Researcher: The target is ribonuclease P protein component 1 from a Euryarchaeota archaeon.

Target sequence: MSDYEIYGSNYIGNTATVSRTSNPLNLGIEGKIVDETKNMFTLQTESREVKIPKRGTQFIIVLGGKEVTVSGDDIQYTVQDRMKNTGKIVKSKIKERKR

Starting binder: DEEDFFDLDDDEDEEIGYFIIQSFANQIRQLKRELKTATTRRERRQTRRLLRRALRLFYNWYYDIIDNVRDRKRRRRFERRFEEAMEEIEQ

Structure prediction before any mutation:
């Protein structure tokens, strides 16, 4: 799955798991993404909706049947803005890998 | 501090747009499949809500950018791709 598909996707409806976080109460929370704002995901777990900050949080998101690791720091945009900035995000990730 | 705004001005932006369209189409098709296989009323309601939201985001994204495409040939190619994706969604 290309970086363009990863950062250009709408994540609503996909399963996410918190795989790294500075807040240990959030670690391992798994749910369907039911809302996304600039700074937060809302995950629907079996029992409740939980708001999880993007900043400082790493997610494993199931996109197209594949698990993809996404840093919340890289996607601090509204959905519409992220899609408009997909090229910028991808270029930035390529630069990071080459260093 | 230049903004690398996605506005379909060149071939790279057009290619990115095609990936985004395909991603929306795949997601919407998956949600439709989940709706068909849902076993509870609660699951069906949630899946329908998510499906409506995904469609709204797709349309909002598409119409937000297509009105700003200056090149008529590029606009028509993008419009055709969007129409194809909507047909795929209906299958």
């Amino acid at each position: 799955m290309s970086d363009y598909e990863i950062y250009g996707s709408n994540y609503i409806g996909n399963t996410a798991t918190v795989s790294r976080t500075s807040n240990p109460l959030n670690l391992g929370i798994e749910g369907k993404i039911v809302d996304e704002t600039k700074n937060m995901f809302t995950l629907q777990t079996e029992s409740r909706e939980v708001k999880i900050p993007k900043r400082g949080t790493q997610f494993i998101i199931v996109l197209g049947g594949k698990e993809v690791t996404v840093s919340g720091d890289d996607i601090q945009y509204t959905v519409q803005d992220r899609m408009k900035n997909t090229g910028k995000i991808v270029k930035s990730k390529i630069k990071e890998r080459k260093r | 501090d230049e903004e690398d705004f996605f506005d379909l001005d060149d071939d790279e932006d057009e290619e990115i747009g095609y990936f985004i369209i395909q991603s929306f189409a795949n997601q919407i098709r998956q949600l439709k499949r989940e709706l068909k296989t849902a076993t509870t009323r609660r699951e069906r309601r949630q899946t329908r809500r998510l499906l409506r939201r995904a469609l709204r985001l797709f349309y909002n994204w598409y119409y937000d950018i297509i009105d700003n495409v200056r090149d008529r040939k590029r606009r028509r190619r993008f419009e055709r791709r969007f129409e194809e994706a909507m047909e795929e969604i209906e299958q």

Modeller: Every structure and binding effect here is a computer prediction, not a measurement.

Researcher: What happens when the binder's glutamine 27 goes to alanine and arginine 49 to isoleucine? Gln27, in the first helix, hydrogen-bonds to the target's Asn10 and Ile12. Arg49, in the second, has no lasting contact.

Modeller: Predicted binding is essentially unchanged, so the baseline, our best design so far, stays. Ala27 only grazes Asn10, Ile49 makes no steady contact, and binder Arg53 loses its salt bridge to target Asp35. A new hydrogen bond from binder Ser23 to the Asn10 backbone may compensate.

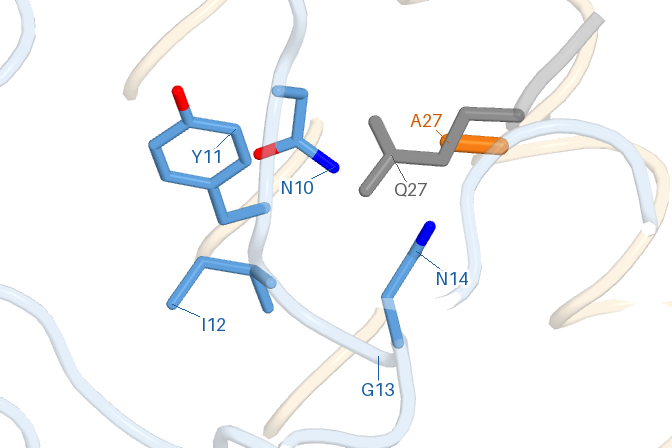
Glutamine 27 to alanine near target Asn10 and Ile12, with the old side chain gray, the new one orange and target residues blue. The close-ups each come from a single predicted structure, whose polar contacts are dashed; the text follows the consensus of the predictions, so the two can differ.

Researcher: And phenylalanine 6 to tyrosine with phenylalanine 24 to leucine? Phe6, in the opening loop, meets target Lys84 through packing and a backbone hydrogen bond. Phe24 rests on target Met83.

Modeller: This mutant comes out ahead in the prediction and becomes the baseline. Tyr6 lets go of the target, while Leu24 keeps Met83. Binder Leu57 gains target Asn10 and Met83, and binder Trp61 gains Lys84. The smaller leucine may let the second helix settle closer, though neither swap is tested alone.

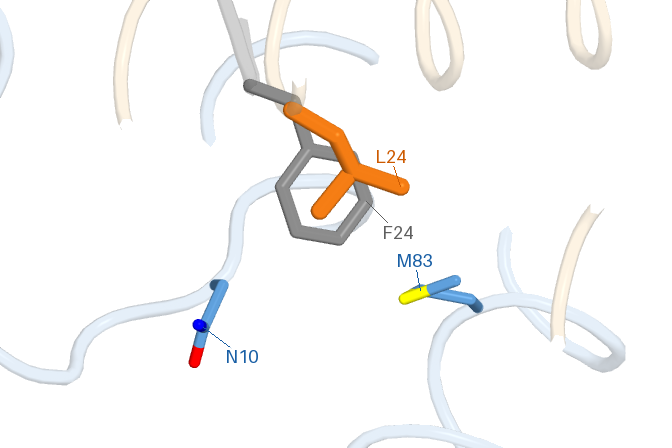
Phenylalanine 24 to leucine, with target Asn10 and Met83.

Researcher: What about phenylalanine 5 to methionine and isoleucine 20 to methionine? Phe5 lies against target Lys84, and Ile20 against target Gly8 and Met83.

Modeller: Predicted binding is reduced. Met5 retains Lys84, while Met20 holds Met83 and trades Gly8 for Thr86. Binder Arg49 gains a salt bridge to target Glu49, but binder Ser23 loses its hydrogen bond to target Ser9. Flexible methionines may cost more to hold in place than the stiffer originals.

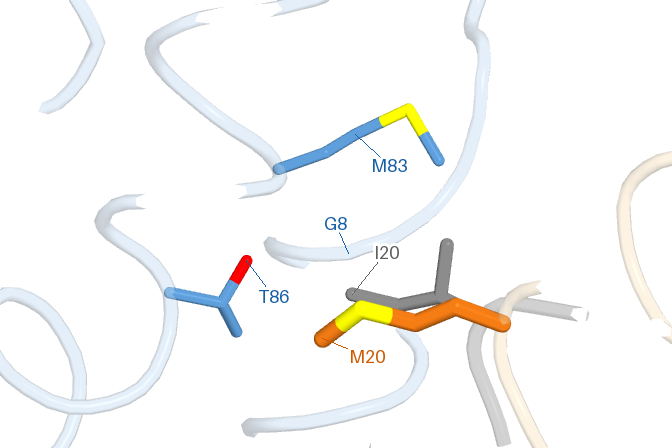
Isoleucine 20 to methionine, with target Gly8, Met83 and Thr86.

Researcher: Suppose isoleucine 16 and leucine 57 each go to methionine. Ile16 touches the target's Tyr4 and Thr86, and Leu57 its Asn10, Val79, Gln80 and Met83.

Modeller: That mutant is less likely to bind, by the model. Its placement on the target is too uncertain to read contacts from. Either site may need a compact, branched side chain.

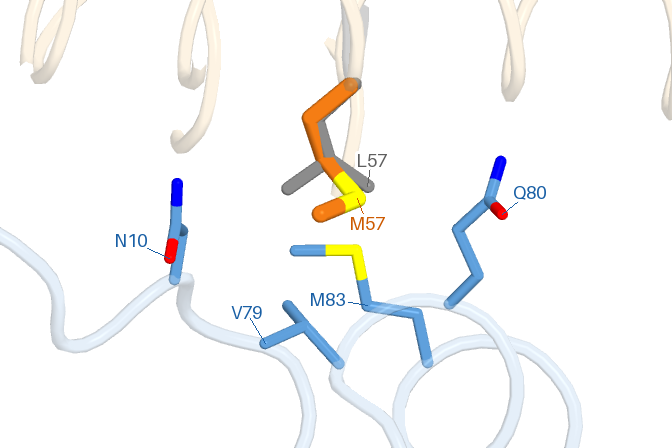
Leucine 57 to methionine, with target Asn10, Val79, Gln80 and Met83.

Researcher: How about phenylalanine 19 to arginine and arginine 53 to lysine? Phe19 covers target Tyr4 and Glu5. Arg53 forms a salt bridge with target Asp35 and a hydrogen bond with the Val34 backbone.

Modeller: The pair is predicted to weaken binding. Lys53 preserves those polar links, but Arg19 leaves Tyr4 and only brushes Glu5. Binder Trp61 also loses Lys84, while binder Gln46 gains a hydrogen bond to target Gln44. The missing ring is the likelier cost, since a charge opposite to Glu5's need not replace broad packing.

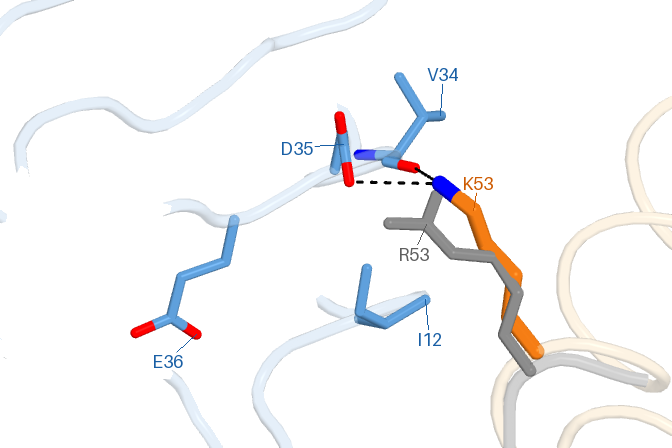
Arginine 53 to lysine, with target Ile12, Val34, Asp35 and Glu36.

Researcher: Take glutamine 27 to histidine with asparagine 60 to aspartate. Gln27 hydrogen-bonds to target Asn10 and the Ile12 backbone, and Asn60 just skims target Gln80.

Modeller: It comes out behind in the prediction. His27 lies against Asn10 and Ile12 and keeps the backbone bond, but drops the bond to Asn10. Asp60 still skims Gln80. Since the alanine mutant tolerates losing these bonds, the ring's shape or the new negative charge seems a likelier cause.

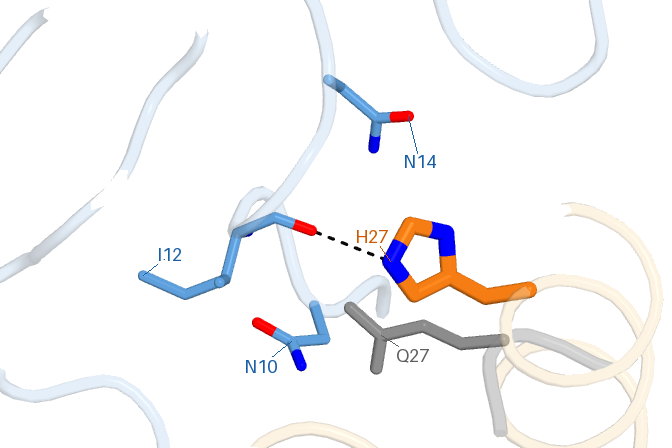
Glutamine 27 to histidine, with target Asn10, Ile12 and Asn14.

Researcher: And isoleucine 16 to valine with glutamine 27 to tyrosine? The originals contact the target's Tyr4 and Thr86, and its Asn10 and Ile12, respectively.

Modeller: Predicted binding is sharply reduced, and no reliable binding arrangement emerges. Tyrosine may be too bulky for that target loop, and the shorter valine may leave a gap beside Tyr4. Their effects can't be separated.

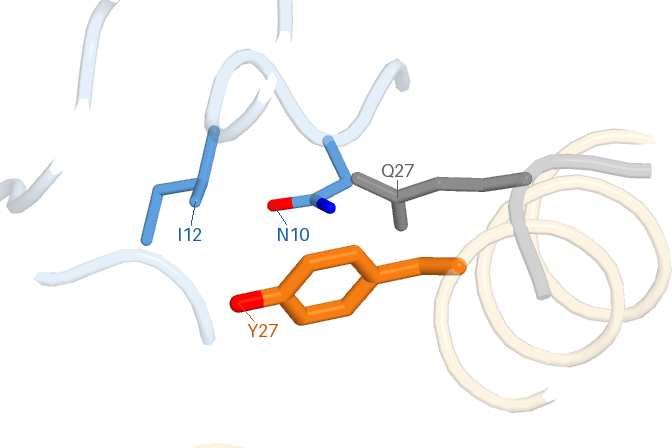
Glutamine 27 to tyrosine, with target Asn10 and Ile12.

Researcher: What does phenylalanine 19 to glycine do alongside asparagine 60 to aspartate? Phe19 sits on target Tyr4 and Glu5, with Asn60 at the fringe of target Gln80.

Modeller: The model makes this mutant less likely to bind. Gly19 holds no steady contact, and Asp60 stays at the fringe. Glycine removes the packing surface and tends to loosen helices, which could explain it. However, Asp60 also appears in the histidine mutant and may share the blame.

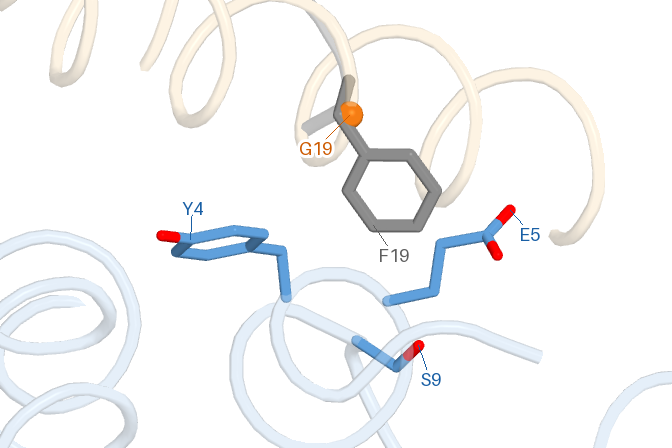
Phenylalanine 19 to glycine, with target Tyr4, Glu5 and Ser9.

Researcher: Consider phenylalanine 5 to threonine and glutamate 34 to leucine. Phe5 leans on target Lys84, and Glu34 makes glancing contact with target Lys32.

Modeller: Together they are predicted to weaken binding. Thr5 hardly reaches Lys84, and Leu34 has no lasting partner. Threonine probably covers less of the lysine's hydrocarbon stem, and leucine gives up any attraction to Lys32.

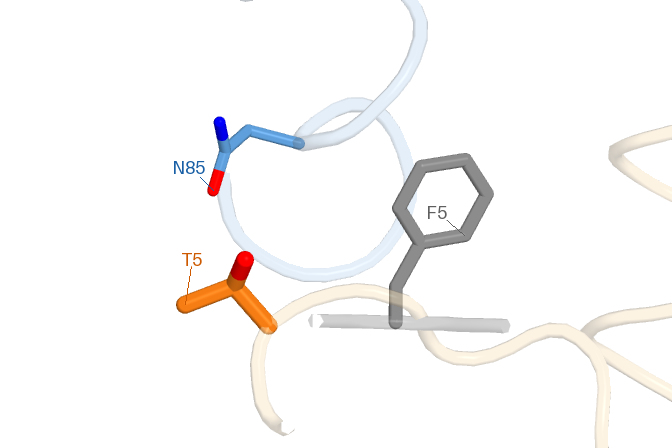
Phenylalanine 5 to threonine near target Asn85, with the old binder laid onto the new pose.

Researcher: What about leucine 50 to isoleucine alone? Leu50, in the second helix, nestles against target Ile12 and Val34.

Modeller: Predicted binding is improved, and this becomes the baseline. Ile50 keeps Ile12 and exchanges Val34 for Gly13. The two side chains are equal in size, so branching nearer the backbone probably suits the surface that this glycine leaves open.

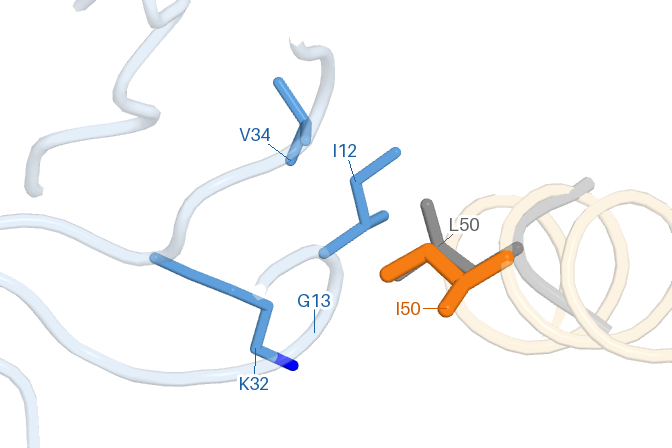
Leucine 50 to isoleucine, with target Ile12, Gly13, Lys32 and Val34.

Researcher: And glutamine 27 to leucine with leucine 57 to threonine? Gln27 bonds to the target's Asn10 and Ile12, while Leu57 touches its Asn10, Val79 and Gln80.

Modeller: This one comes out far behind in the prediction, with no dependable placement on the target. Leucine may cover polar loop atoms without offering them hydrogen bonds, and the small, polar threonine may underfill the space beside Val79.

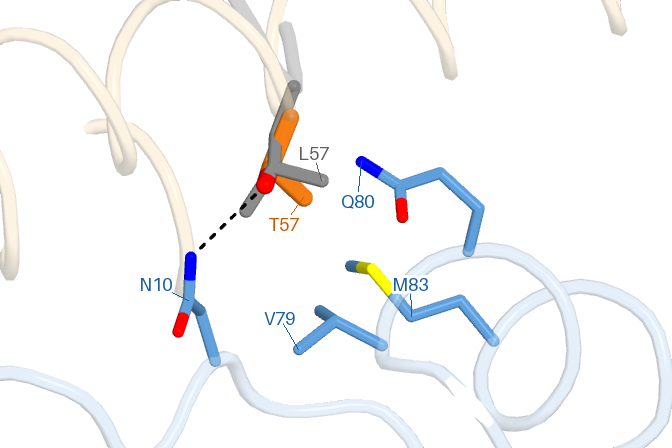
Leucine 57 to threonine, with target Asn10, Val79, Gln80 and Met83.

Researcher: How about aspartate 4 to alanine and serine 23 to leucine? In this baseline, Asp4 has no steady partner and Ser23 scarcely meets target Ser9.

Modeller: These swaps are predicted to strengthen binding greatly, and both carry forward. Leu23 sits against target Glu5 and Gly8, Ala4 remains free, and binder Ile16 loses target Thr86. Leucine plausibly fills the hollow over Gly8 that serine leaves empty, although removing the charge at position 4 may contribute.

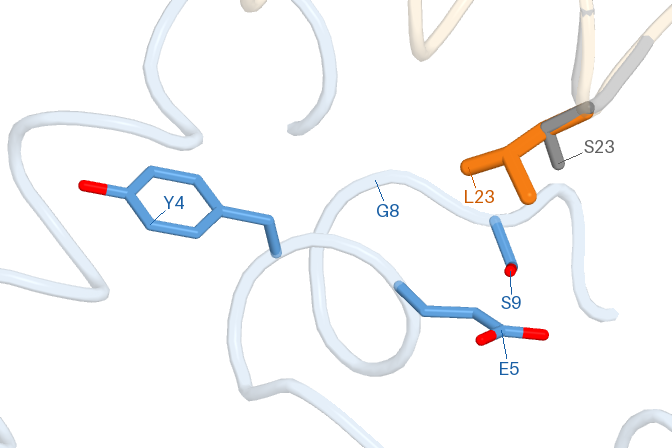
Serine 23 to leucine, with target Tyr4, Glu5, Gly8 and Ser9.

Researcher: Then leucine 23 to phenylalanine with arginine 53 to lysine? Leu23 contacts target Glu5 and Gly8, and Arg53 holds target Asp35 and the Val34 backbone.

Modeller: Predicted binding is reduced. Phe23 keeps Glu5 but moves from Gly8 to Tyr4. Lys53 retains the polar links and adds target Ile12, and binder Ile16 regains Thr86. The ring may be too large to settle over Gly8, despite the gains elsewhere.

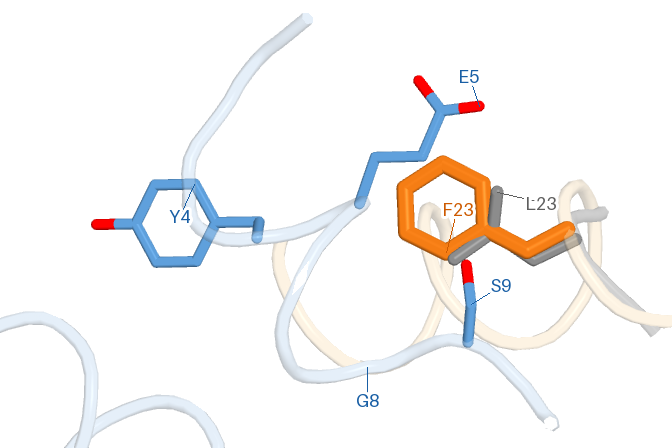
Leucine 23 to phenylalanine, with target Tyr4, Glu5, Gly8 and Ser9.

Researcher: What if arginine 53 to lysine comes with glutamine 30 to arginine? Arg53 has those same links to target Val34 and Asp35, and Gln30 has no regular contact.

Modeller: The prediction puts it level with the baseline, which stays. Arg30 finds no partner, and Lys53 again keeps the links and touches Ile12. Binder Ile16 and Arg49 pick up target Thr86 and Val34, respectively. Lysine seems an adequate substitute, which points toward Phe23 as the previous mutant's problem.

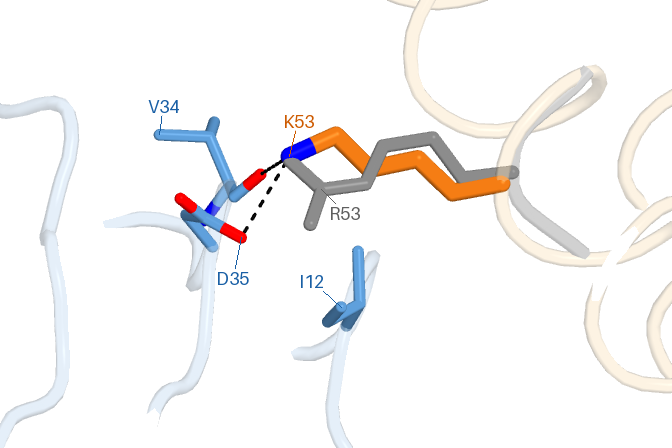
Arginine 53 to lysine, with target Ile12, Val34 and Asp35.

Researcher: And isoleucine 50 to leucine with arginine 53 to lysine? Ile50 rests on target Ile12 and Gly13, beside Arg53's bonds to Val34 and Asp35.

Modeller: Predicted binding is about unchanged, so neither swap is kept. Leu50 returns from Gly13 to Val34, Lys53 maintains its bonds, and binder Gln46 hydrogen-bonds to target Gln44. Isoleucine's earlier advantage may depend on the surrounding residues, but the contacts don't settle that.

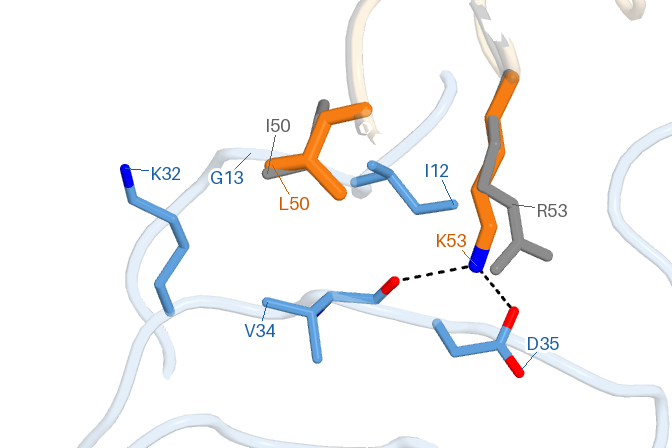
Isoleucine 50 to leucine and arginine 53 to lysine, with target Ile12, Gly13, Lys32, Val34 and Asp35.

Researcher: What about glutamate 2 to glycine? Glu2, in the binder's opening loop, has no persistent target contact.

Modeller: It is about as likely to bind, by the model, and the baseline stands. Gly2 also stays free, as fits a position outside the interface. Binder Ile20 picks up target Gly8 without evident benefit.

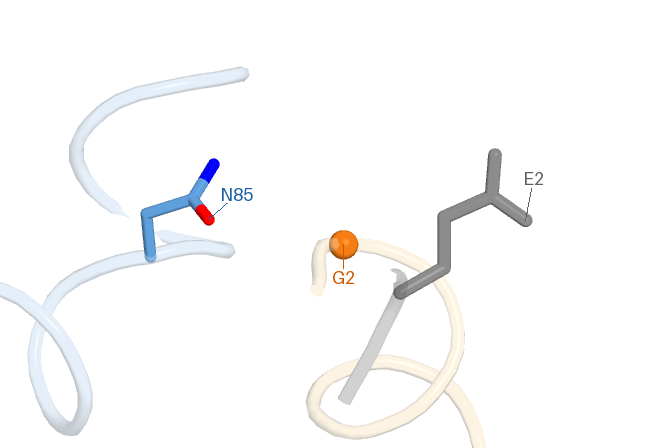
Glutamate 2 to glycine, with target Asn85.

Researcher: Which design is best overall?

Modeller: The one carrying Ala4, Tyr6, Leu23, Leu24 and Ile50. It comes out far ahead of the start in the prediction, with a confidently modelled interface.

Final binder: DEEAFYDLDDDEDEEIGYFIIQLLANQIRQLKRELKTATTRRERRQTRRILRRALRLFYNWYYDIIDNVRDRKRRRRFERRFEEAMEEIEQ

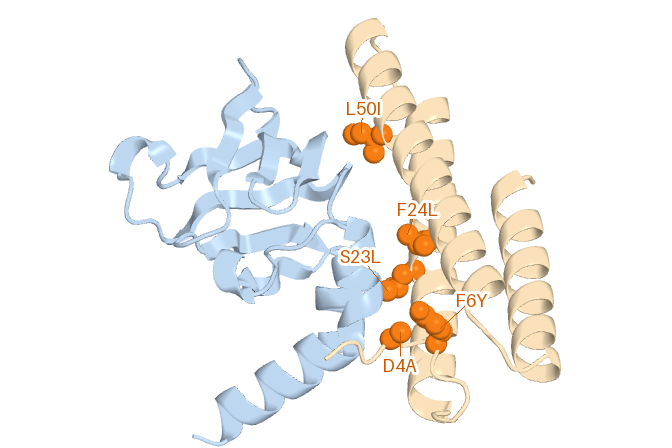
The final complex, with the target pale blue, the binder pale orange and side chains that differ from the start as orange spheres.

Researcher: So what does this target want from a binder?

Modeller: The predictions favor well-fitted hydrophobic side chains, though paired swaps leave most individual preferences tentative. On the binder's first helix, that means Ile16 and aromatic Phe19 against target Tyr4, Leu23 over Glu5 and Gly8, and Ile20 and Leu24 on Met83. On the second, Ile50 or perhaps leucine covers target Ile12, Leu57 spans Asn10, Val79, Gln80 and Met83, and Trp61 joins the loop's Phe5 at Lys84.

Polar contacts complete the modelled interface. Binder position 53 takes arginine or lysine facing target Asp35, and binder Asp64 pairs with Lys84, though it is never varied. Position 27 suits glutamine against the target's Asn10 loop and appears to tolerate alanine.

The predictions argue against rings or leucine at binder position 27, phenylalanine at 23, losing the rings at 5 or 19, methionine in place of the branched residues at 16, 20 or 57, shrinking 16 or 57, and possibly aspartate at 60.